Researcher: The surface this antibody Fv covers is a helix, a neighbouring strand and nearby loops on a MoaD/ThiS family protein from a Solirubrobacterales bacterium.

The target sequence is: MEVRIRLGSGIARFAKAPMLRLELPAGATVDDVYERLAAGHPELAPALRSALPVLRGVHVERGRQLAHGDEVALLAPVAGG

The starting antibody is: VH: QVQLQQSGAELVKPGASVKLSCKASGYTFTDYEINWVRQRPEQGLEWIGWIDSEFGYTQYNEKFKGKATLTTDTSSSTAYMQLSRLTSEDSAVYFCARDLDQPYLDYWGQGTLVTVSA VL: DIVMTQSPATLSVTPGDRVSLSCRASQSVKKYLHWYQQKSHESPRLLIKYANELASGIPSRFSGSGSGSDFTLSINSVEPEDVGVYYCQNYRLGTATFGAGTKLELK

Predicted structure:
Amino acid sequence: MEVRIRLGSGIARFAKAPMLRLELPAGATVDDVYERLAAGHPELAPALRSALPVLRGVHVERGRQLAHGDEVALLAPVAGG
Amino acid sequence: QVQLQQSGAELVKPGASVKLSCKASGYTFTDYEINWVRQRPEQGLEWIGWIDSEFGYTQYNEKFKGKATLTTDTSSSTAYMQLSRLTSEDSAVYFCARDLDQPYLDYWGQGTLVTVSA
Amino acid sequence: DIVMTQSPATLSVTPGDRVSLSCRASQSVKKYLHWYQQKSHESPRLLIKYANELASGIPSRFSGSGSGSDFTLSINSVEPEDVGVYYCQNYRLGTATFGAGTKLELK
């Protein structure tokens, strides 16, 4: 299945683009997104430690199962930033 | 019509270096990573490492650190692998293959034979 | 380090046979297990991705199953052009590991 990853501005400044695509196995979760990004984009790994996952405007747990066509936003925490 | 066209066979002496090329066509080069894989005679596949085509970030198999150096030239859509301090153990076919942010290799080059002759 | 163990090392078959090739990981790789076919003097070709998803252009006689640490590639009815070596591969956490391969040959 294909999902899109939108990087919030606090994270996107470390990436080549604010939007990424990932192909994931069926039944994959938000946790798989973090794993794939940390492994393939080591420049993002520190920011990913504190990134908050948002699906359709709602903060979700990393165990949340994803579906084809989902867009996951990864946002930097607003505190002290 | 994705293609990865690799450079021709190399015959080199022990201790030398060689630089292999992998020219990509039929897709947006900077959207994909290029992996390198070794196959020694009558043996299986060994993953060497990958390189991000746009930013040049790399990950290496520990076995090949110091042996292989991966680079790209985005203007020519070409990935390179330099192999240094060659020995007879480095005689093999070397493949390039692409992935989209991991985790599988969907298209492969034709391979480049490297022969290290003492 | 993850070790990928393939069995058998060689499988001799007759066209029309149903065959199964085994791949075992030393620890869980979830569904990040892929299969490749390499015919004599050719590059490897992706057959199966994510344990059980057929790659583009691959005949439906090929199928994959398993998750975690035990995986199977099946060929429902072997054809002469299926002769070659089949590799399983884990590619997870930014690193890849291939199994030693299973050689499929005709009797």

What does that surface offer?

Modeller: Plenty of charge. The heavy chain reaches target Lys16 and the stretch from Gly40 to Glu43, the light chain covers target Pro25, Asp32 and Glu35, and both meet target Glu23 and Arg36. Numbering is sequential along each chain. All structures and binding effects here are computed, and none is measured.

Researcher: Does heavy F55Y+Y57H do anything to binding at all?

Modeller: Yes, it strengthens predicted binding and becomes the running best. In CDR-H2, Phe55 only rests against target Lys16, whereas tyrosine also hydrogen-bonds to that residue's backbone and touches target Glu43. Heavy Tyr57 leans on Glu43, while histidine hydrogen-bonds to it and meets target Pro42. Both rings gain polar partners, though their contributions can't be separated.

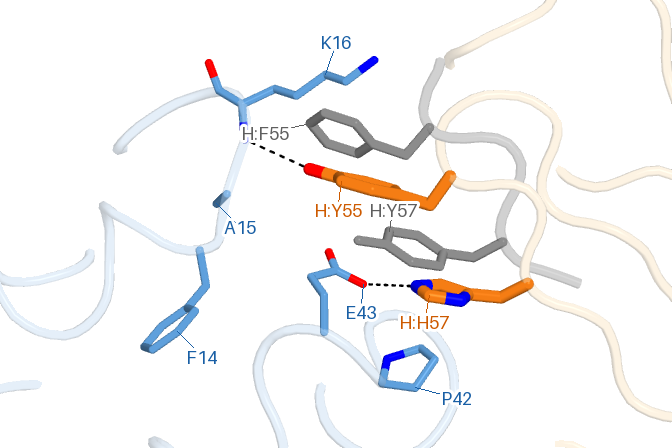
Heavy F55Y+Y57H is shown near target Lys16, Pro42 and Glu43, with old side chains gray, new ones orange and target residues blue. Throughout, dashed lines are the polar contacts of just the one model drawn; the discussion ignores those that don't recur across predictions.

Researcher: I need a binder at least as good as the running best. Does heavy Y55F+Q102Y clear that bar?

Modeller: No, it is predicted to fall far short. Without its hydroxyl, heavy 55 loses the bond to target Lys16, and its Glu43 contact goes too. In CDR-H3, Tyr102 hydrogen-bonds with target Arg36, as Gln102 does, and spreads from target Ala39 onto Arg36 and Gly40. Either substitution could be responsible.

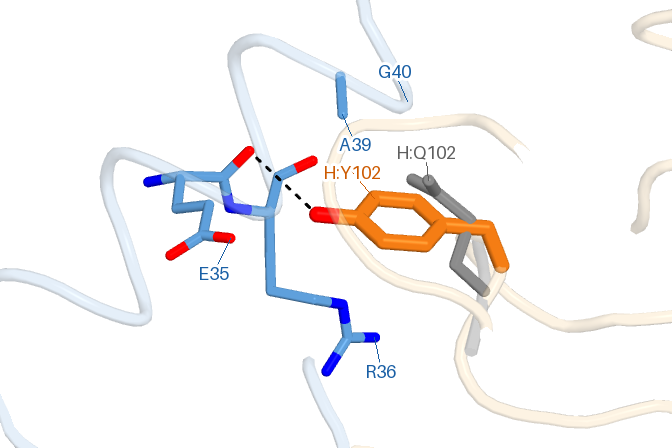
Heavy Q102Y is shown beside target Glu35, Arg36, Ala39 and Gly40.

Researcher: Is the heavy D101T mutant predicted to bind more strongly?

Modeller: No, it appears to bind more weakly in the model. Asp101, in CDR-H3, sits against target Leu22 and His41 and hydrogen-bonds to the histidine. Threonine keeps Leu22 and a backbone bond to target Arg36 but lets go of His41, which probably prefers a carboxylate partner.

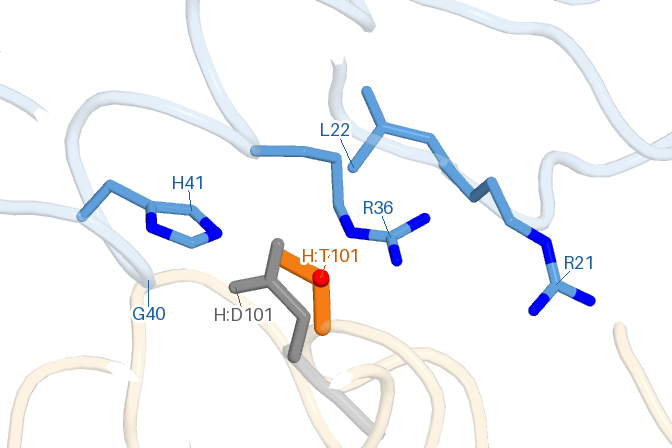
Heavy D101T is shown with target Leu22, Arg36 and His41.

Researcher: Rate heavy D101S: helps, hurts, or neutral?

Modeller: It hurts predicted binding. Serine retains the bond to target Arg36, which needs only the binder's backbone, but this small side chain reaches neither target Leu22 nor His41.

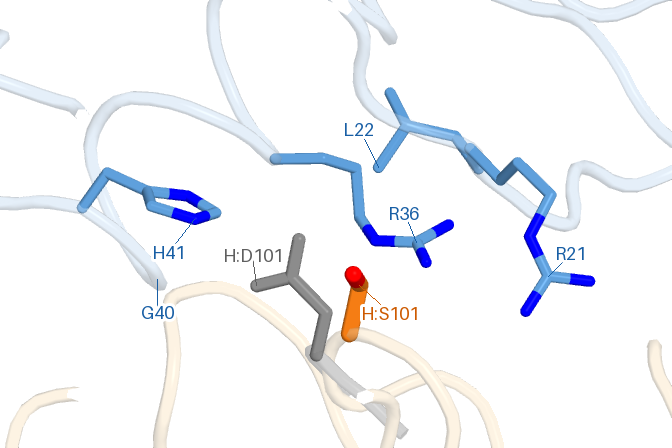
Heavy D101S is shown among target Leu22, Arg36 and His41.

Researcher: Does heavy D101V represent an improvement?

Modeller: No, a predicted regression. Valine keeps the target Leu22 and Arg36 contacts, but its nonpolar side chain cannot hydrogen-bond to target His41. All three replacements lose that bond, suggesting it matters more than touching Leu22.

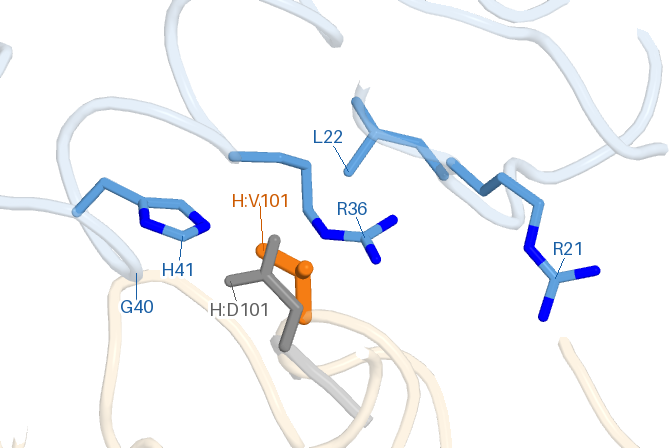
Heavy D101V is shown near target Arg21, Leu22 and His41.

Researcher: Does heavy L100P outperform the running best?

Modeller: Yes, it outperforms in the predictions and is carried forward. Leucine and proline alike only graze target Arg36, so direct contacts don't explain it. Proline may steady CDR-H3 by restricting its backbone. Elsewhere, a close approach between two negative charges, heavy Asp52 and target Glu43, disappears.

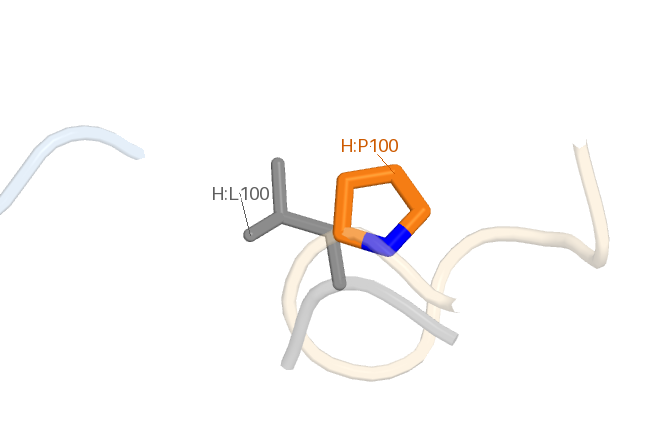
Heavy L100P is shown with no target residue near enough to draw.

Researcher: Does heavy Y55H+H57W have any effect on binding?

Modeller: Yes, it weakens modelled binding. Heavy His55 still touches target Lys16 but lacks tyrosine's bond to its backbone. Heavy Trp57 lies against target Pro42 and Glu43 without histidine's hydrogen bond to the glutamate. Aromatic contact alone seems a poor exchange for those bonds.

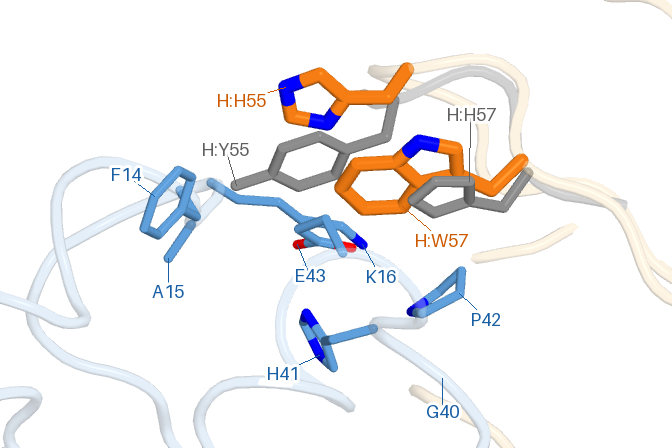
Heavy Y55H+H57W is shown with target Lys16, Pro42 and Glu43.

Researcher: Is heavy Y55R + light K49R at least as good as the running best?

Modeller: No, its computed binding falls far below that bar. Heavy Arg55 leaves target Lys16, hydrogen-bonding instead to target His41 and the Gly40 backbone and forming a salt bridge with Glu43. In the light framework, Arg49 preserves lysine's salt bridge to target Glu23. Leaving Lys16 is a plausible cost, although the bulkier light-chain residue could also contribute.

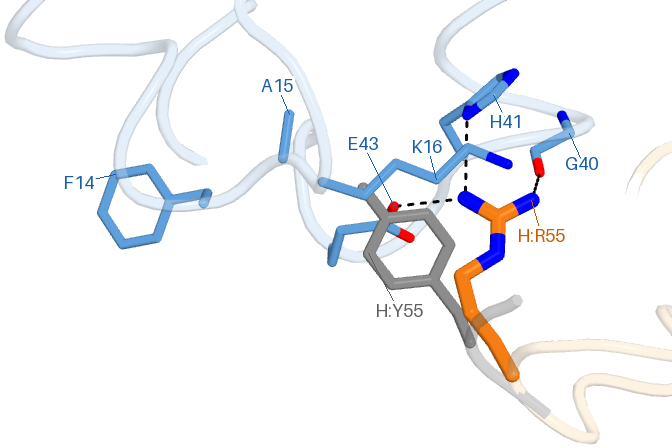
Heavy Y55R is shown among target Lys16, Gly40, His41 and Glu43.

Researcher: Is light Y50W+R92Y expected to bind more strongly?

Modeller: Yes, it is predicted to, and it becomes the running best. In CDR-L2, Trp50 covers target Glu23, Leu24 and Pro25 as tyrosine does, but hydrogen-bonds to the Glu23 side chain instead of its backbone. In CDR-L3, Tyr92 stays against target Glu35, replacing arginine's salt bridge with a hydrogen bond. Light Tyr32 also shifts from target Pro25 and Asp32 to Arg36. Rings bearing a donor may suit these glutamates, but the credit belongs to the pair.

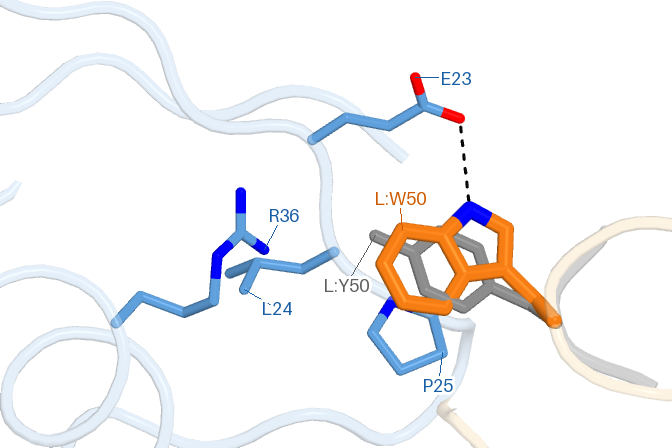
Light Y50W is shown beside target Glu23, Leu24, Pro25 and Arg36.

Researcher: How does heavy P100Y + light Y91D rate: helpful, harmful, or neutral?

Modeller: Very harmful to predicted binding. Where proline hardly reaches the target, heavy Tyr100 hydrogen-bonds to target Glu2 and Arg21. Light Tyr91 has no lasting target contact, while aspartate forms a salt bridge with target Arg36. However, heavy Trp50 loses target Gly40 and heavy Glu54 loses contacts with target Lys16, so the new interactions may pull the antibody out of position.

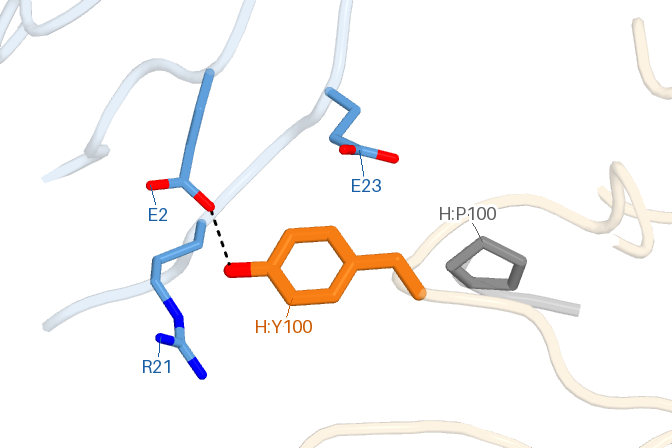
Heavy P100Y is shown with target Glu2, Arg21 and Glu23.

Researcher: Is heavy Y104F + light Y92L an improvement?

Modeller: No, a large predicted regression. Phe104, in CDR-H3, still touches target Glu23 but has no hydroxyl to bond with it, and light Leu92 gives up tyrosine's hold on target Glu35. Light Lys49 and Trp50 also lose their bonds to Glu23. Stripping polar partners from both glutamates is the likely problem.

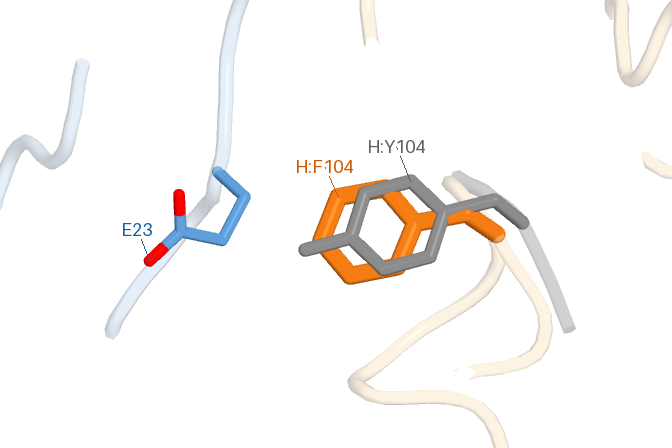
Heavy Y104F is shown next to target Glu23.

Researcher: Does heavy D101S + light W50Y outperform the running best?

Modeller: No, it underperforms by a wide margin in the model. Heavy Ser101 again loses target His41. Light Tyr50 covers the same residues as tryptophan, but bonds to the backbone of target Glu23 and Leu24 instead of the glutamate side chain. The serine is unfavorable alone in an earlier background, and the reversion's share is uncertain.

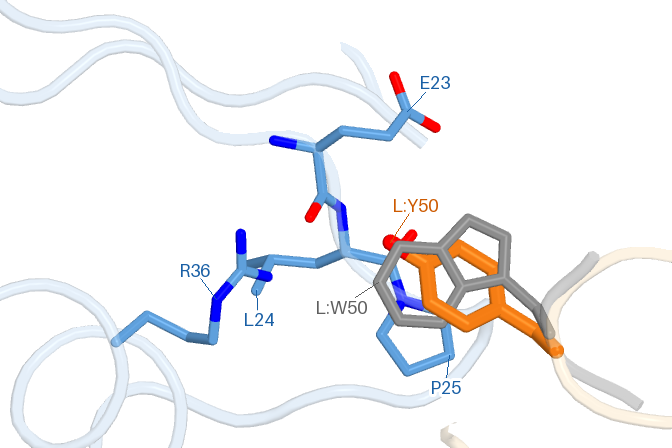
Light W50Y is shown near target Glu23, Leu24, Pro25 and Arg36.

Researcher: Does heavy P100Y+D101S change binding at all?

Modeller: Yes, it greatly weakens predicted binding. Heavy Tyr100 reaches target Arg21 and bonds to its backbone, which proline does not, while heavy Ser101 drops target His41. Light Tyr92 also comes away from target Glu35, suggesting a disturbance that spreads beyond CDR-H3.

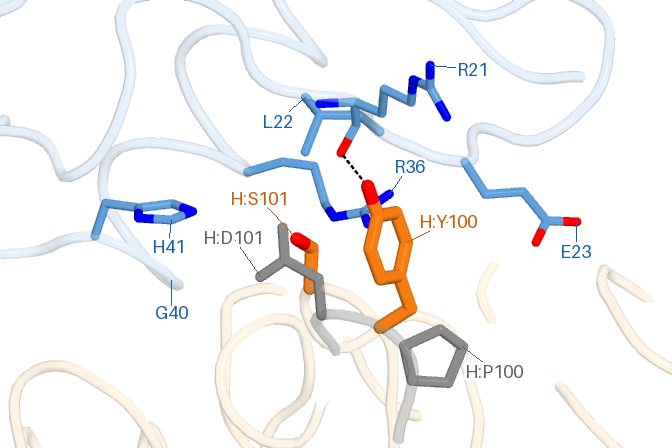
Heavy P100Y+D101S is shown with target Arg21, Arg36 and His41.

Researcher: Does heavy P100Y+Y104S clear the bar set by the running best?

Modeller: No, it is expected to fall far short. The substitutions remove the proline and the tyrosine that bonds to target Glu23. The mutant cannot be placed reliably on the target, so there are no new contacts to explain the result.

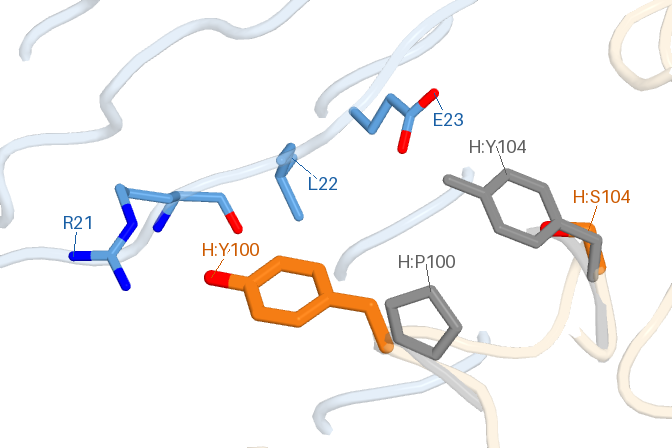
Heavy P100Y+Y104S is laid onto the earlier design's pose, beside target Arg21, Leu22 and Glu23.

Researcher: Is light Y91D alone predicted to bind more strongly?

Modeller: No, its modelled binding is far weaker. Aspartate gains a salt bridge and a backbone hydrogen bond to target Arg36, where tyrosine has no persistent target contact. Yet CDR-H2 loses contacts with target Lys16, Gly40 and Glu43. The ring may support the arrangement of the antibody's own loops, a job a small charged residue would do poorly.

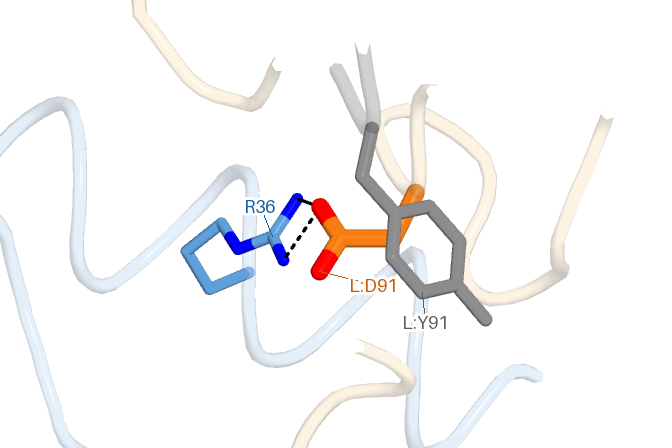
Light Y91D is shown beside target Arg36.

Researcher: Which design is best overall?

Modeller: The one combining heavy F55Y+Y57H+L100P with light Y50W+R92Y. It is predicted to bind far better than the start, and its interface is modelled with confidence.

Its sequence is: VH: QVQLQQSGAELVKPGASVKLSCKASGYTFTDYEINWVRQRPEQGLEWIGWIDSEYGHTQYNEKFKGKATLTTDTSSSTAYMQLSRLTSEDSAVYFCARDPDQPYLDYWGQGTLVTVSA VL: DIVMTQSPATLSVTPGDRVSLSCRASQSVKKYLHWYQQKSHESPRLLIKWANELASGIPSRFSGSGSGSDFTLSINSVEPEDVGVYYCQNYYLGTATFGAGTKLELK

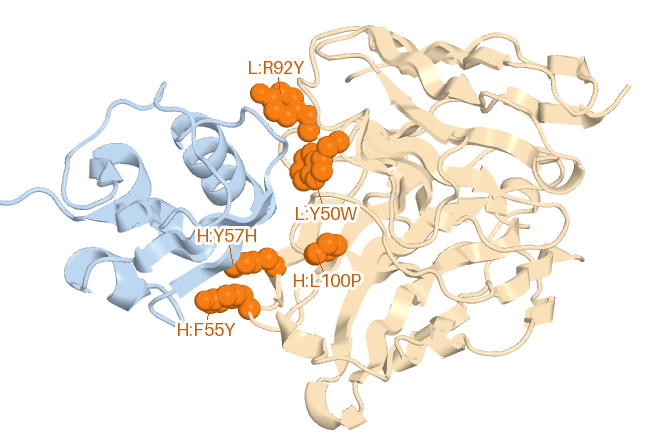
The whole final complex is shown with the target pale blue, the binder pale orange and side chains that differ from the start as orange spheres.

Researcher: What does this target want from a binder?

Modeller: The predictions favor rings that both touch the surface and hydrogen-bond to it: heavy Tyr55 at target Lys16, heavy His57 at target Pro42 and Glu43, heavy Tyr104 and light Trp50 at target Glu23, and light Tyr92 at target Glu35. Those preferences rest on paired substitutions. Single substitutions support aspartate at heavy 101, facing target His41, proline at heavy 100, and keeping tyrosine at light 91. Around them, light Lys30 forms salt bridges with target Asp32 and Glu35, and light Lys49 with target Glu23.

The predictions disfavor removing those hydrogen-bonding groups, and every combination with tyrosine at heavy 100. They also warn against trading an established ring for a salt bridge, as at heavy 55 or light 91, when existing contacts are lost in the exchange.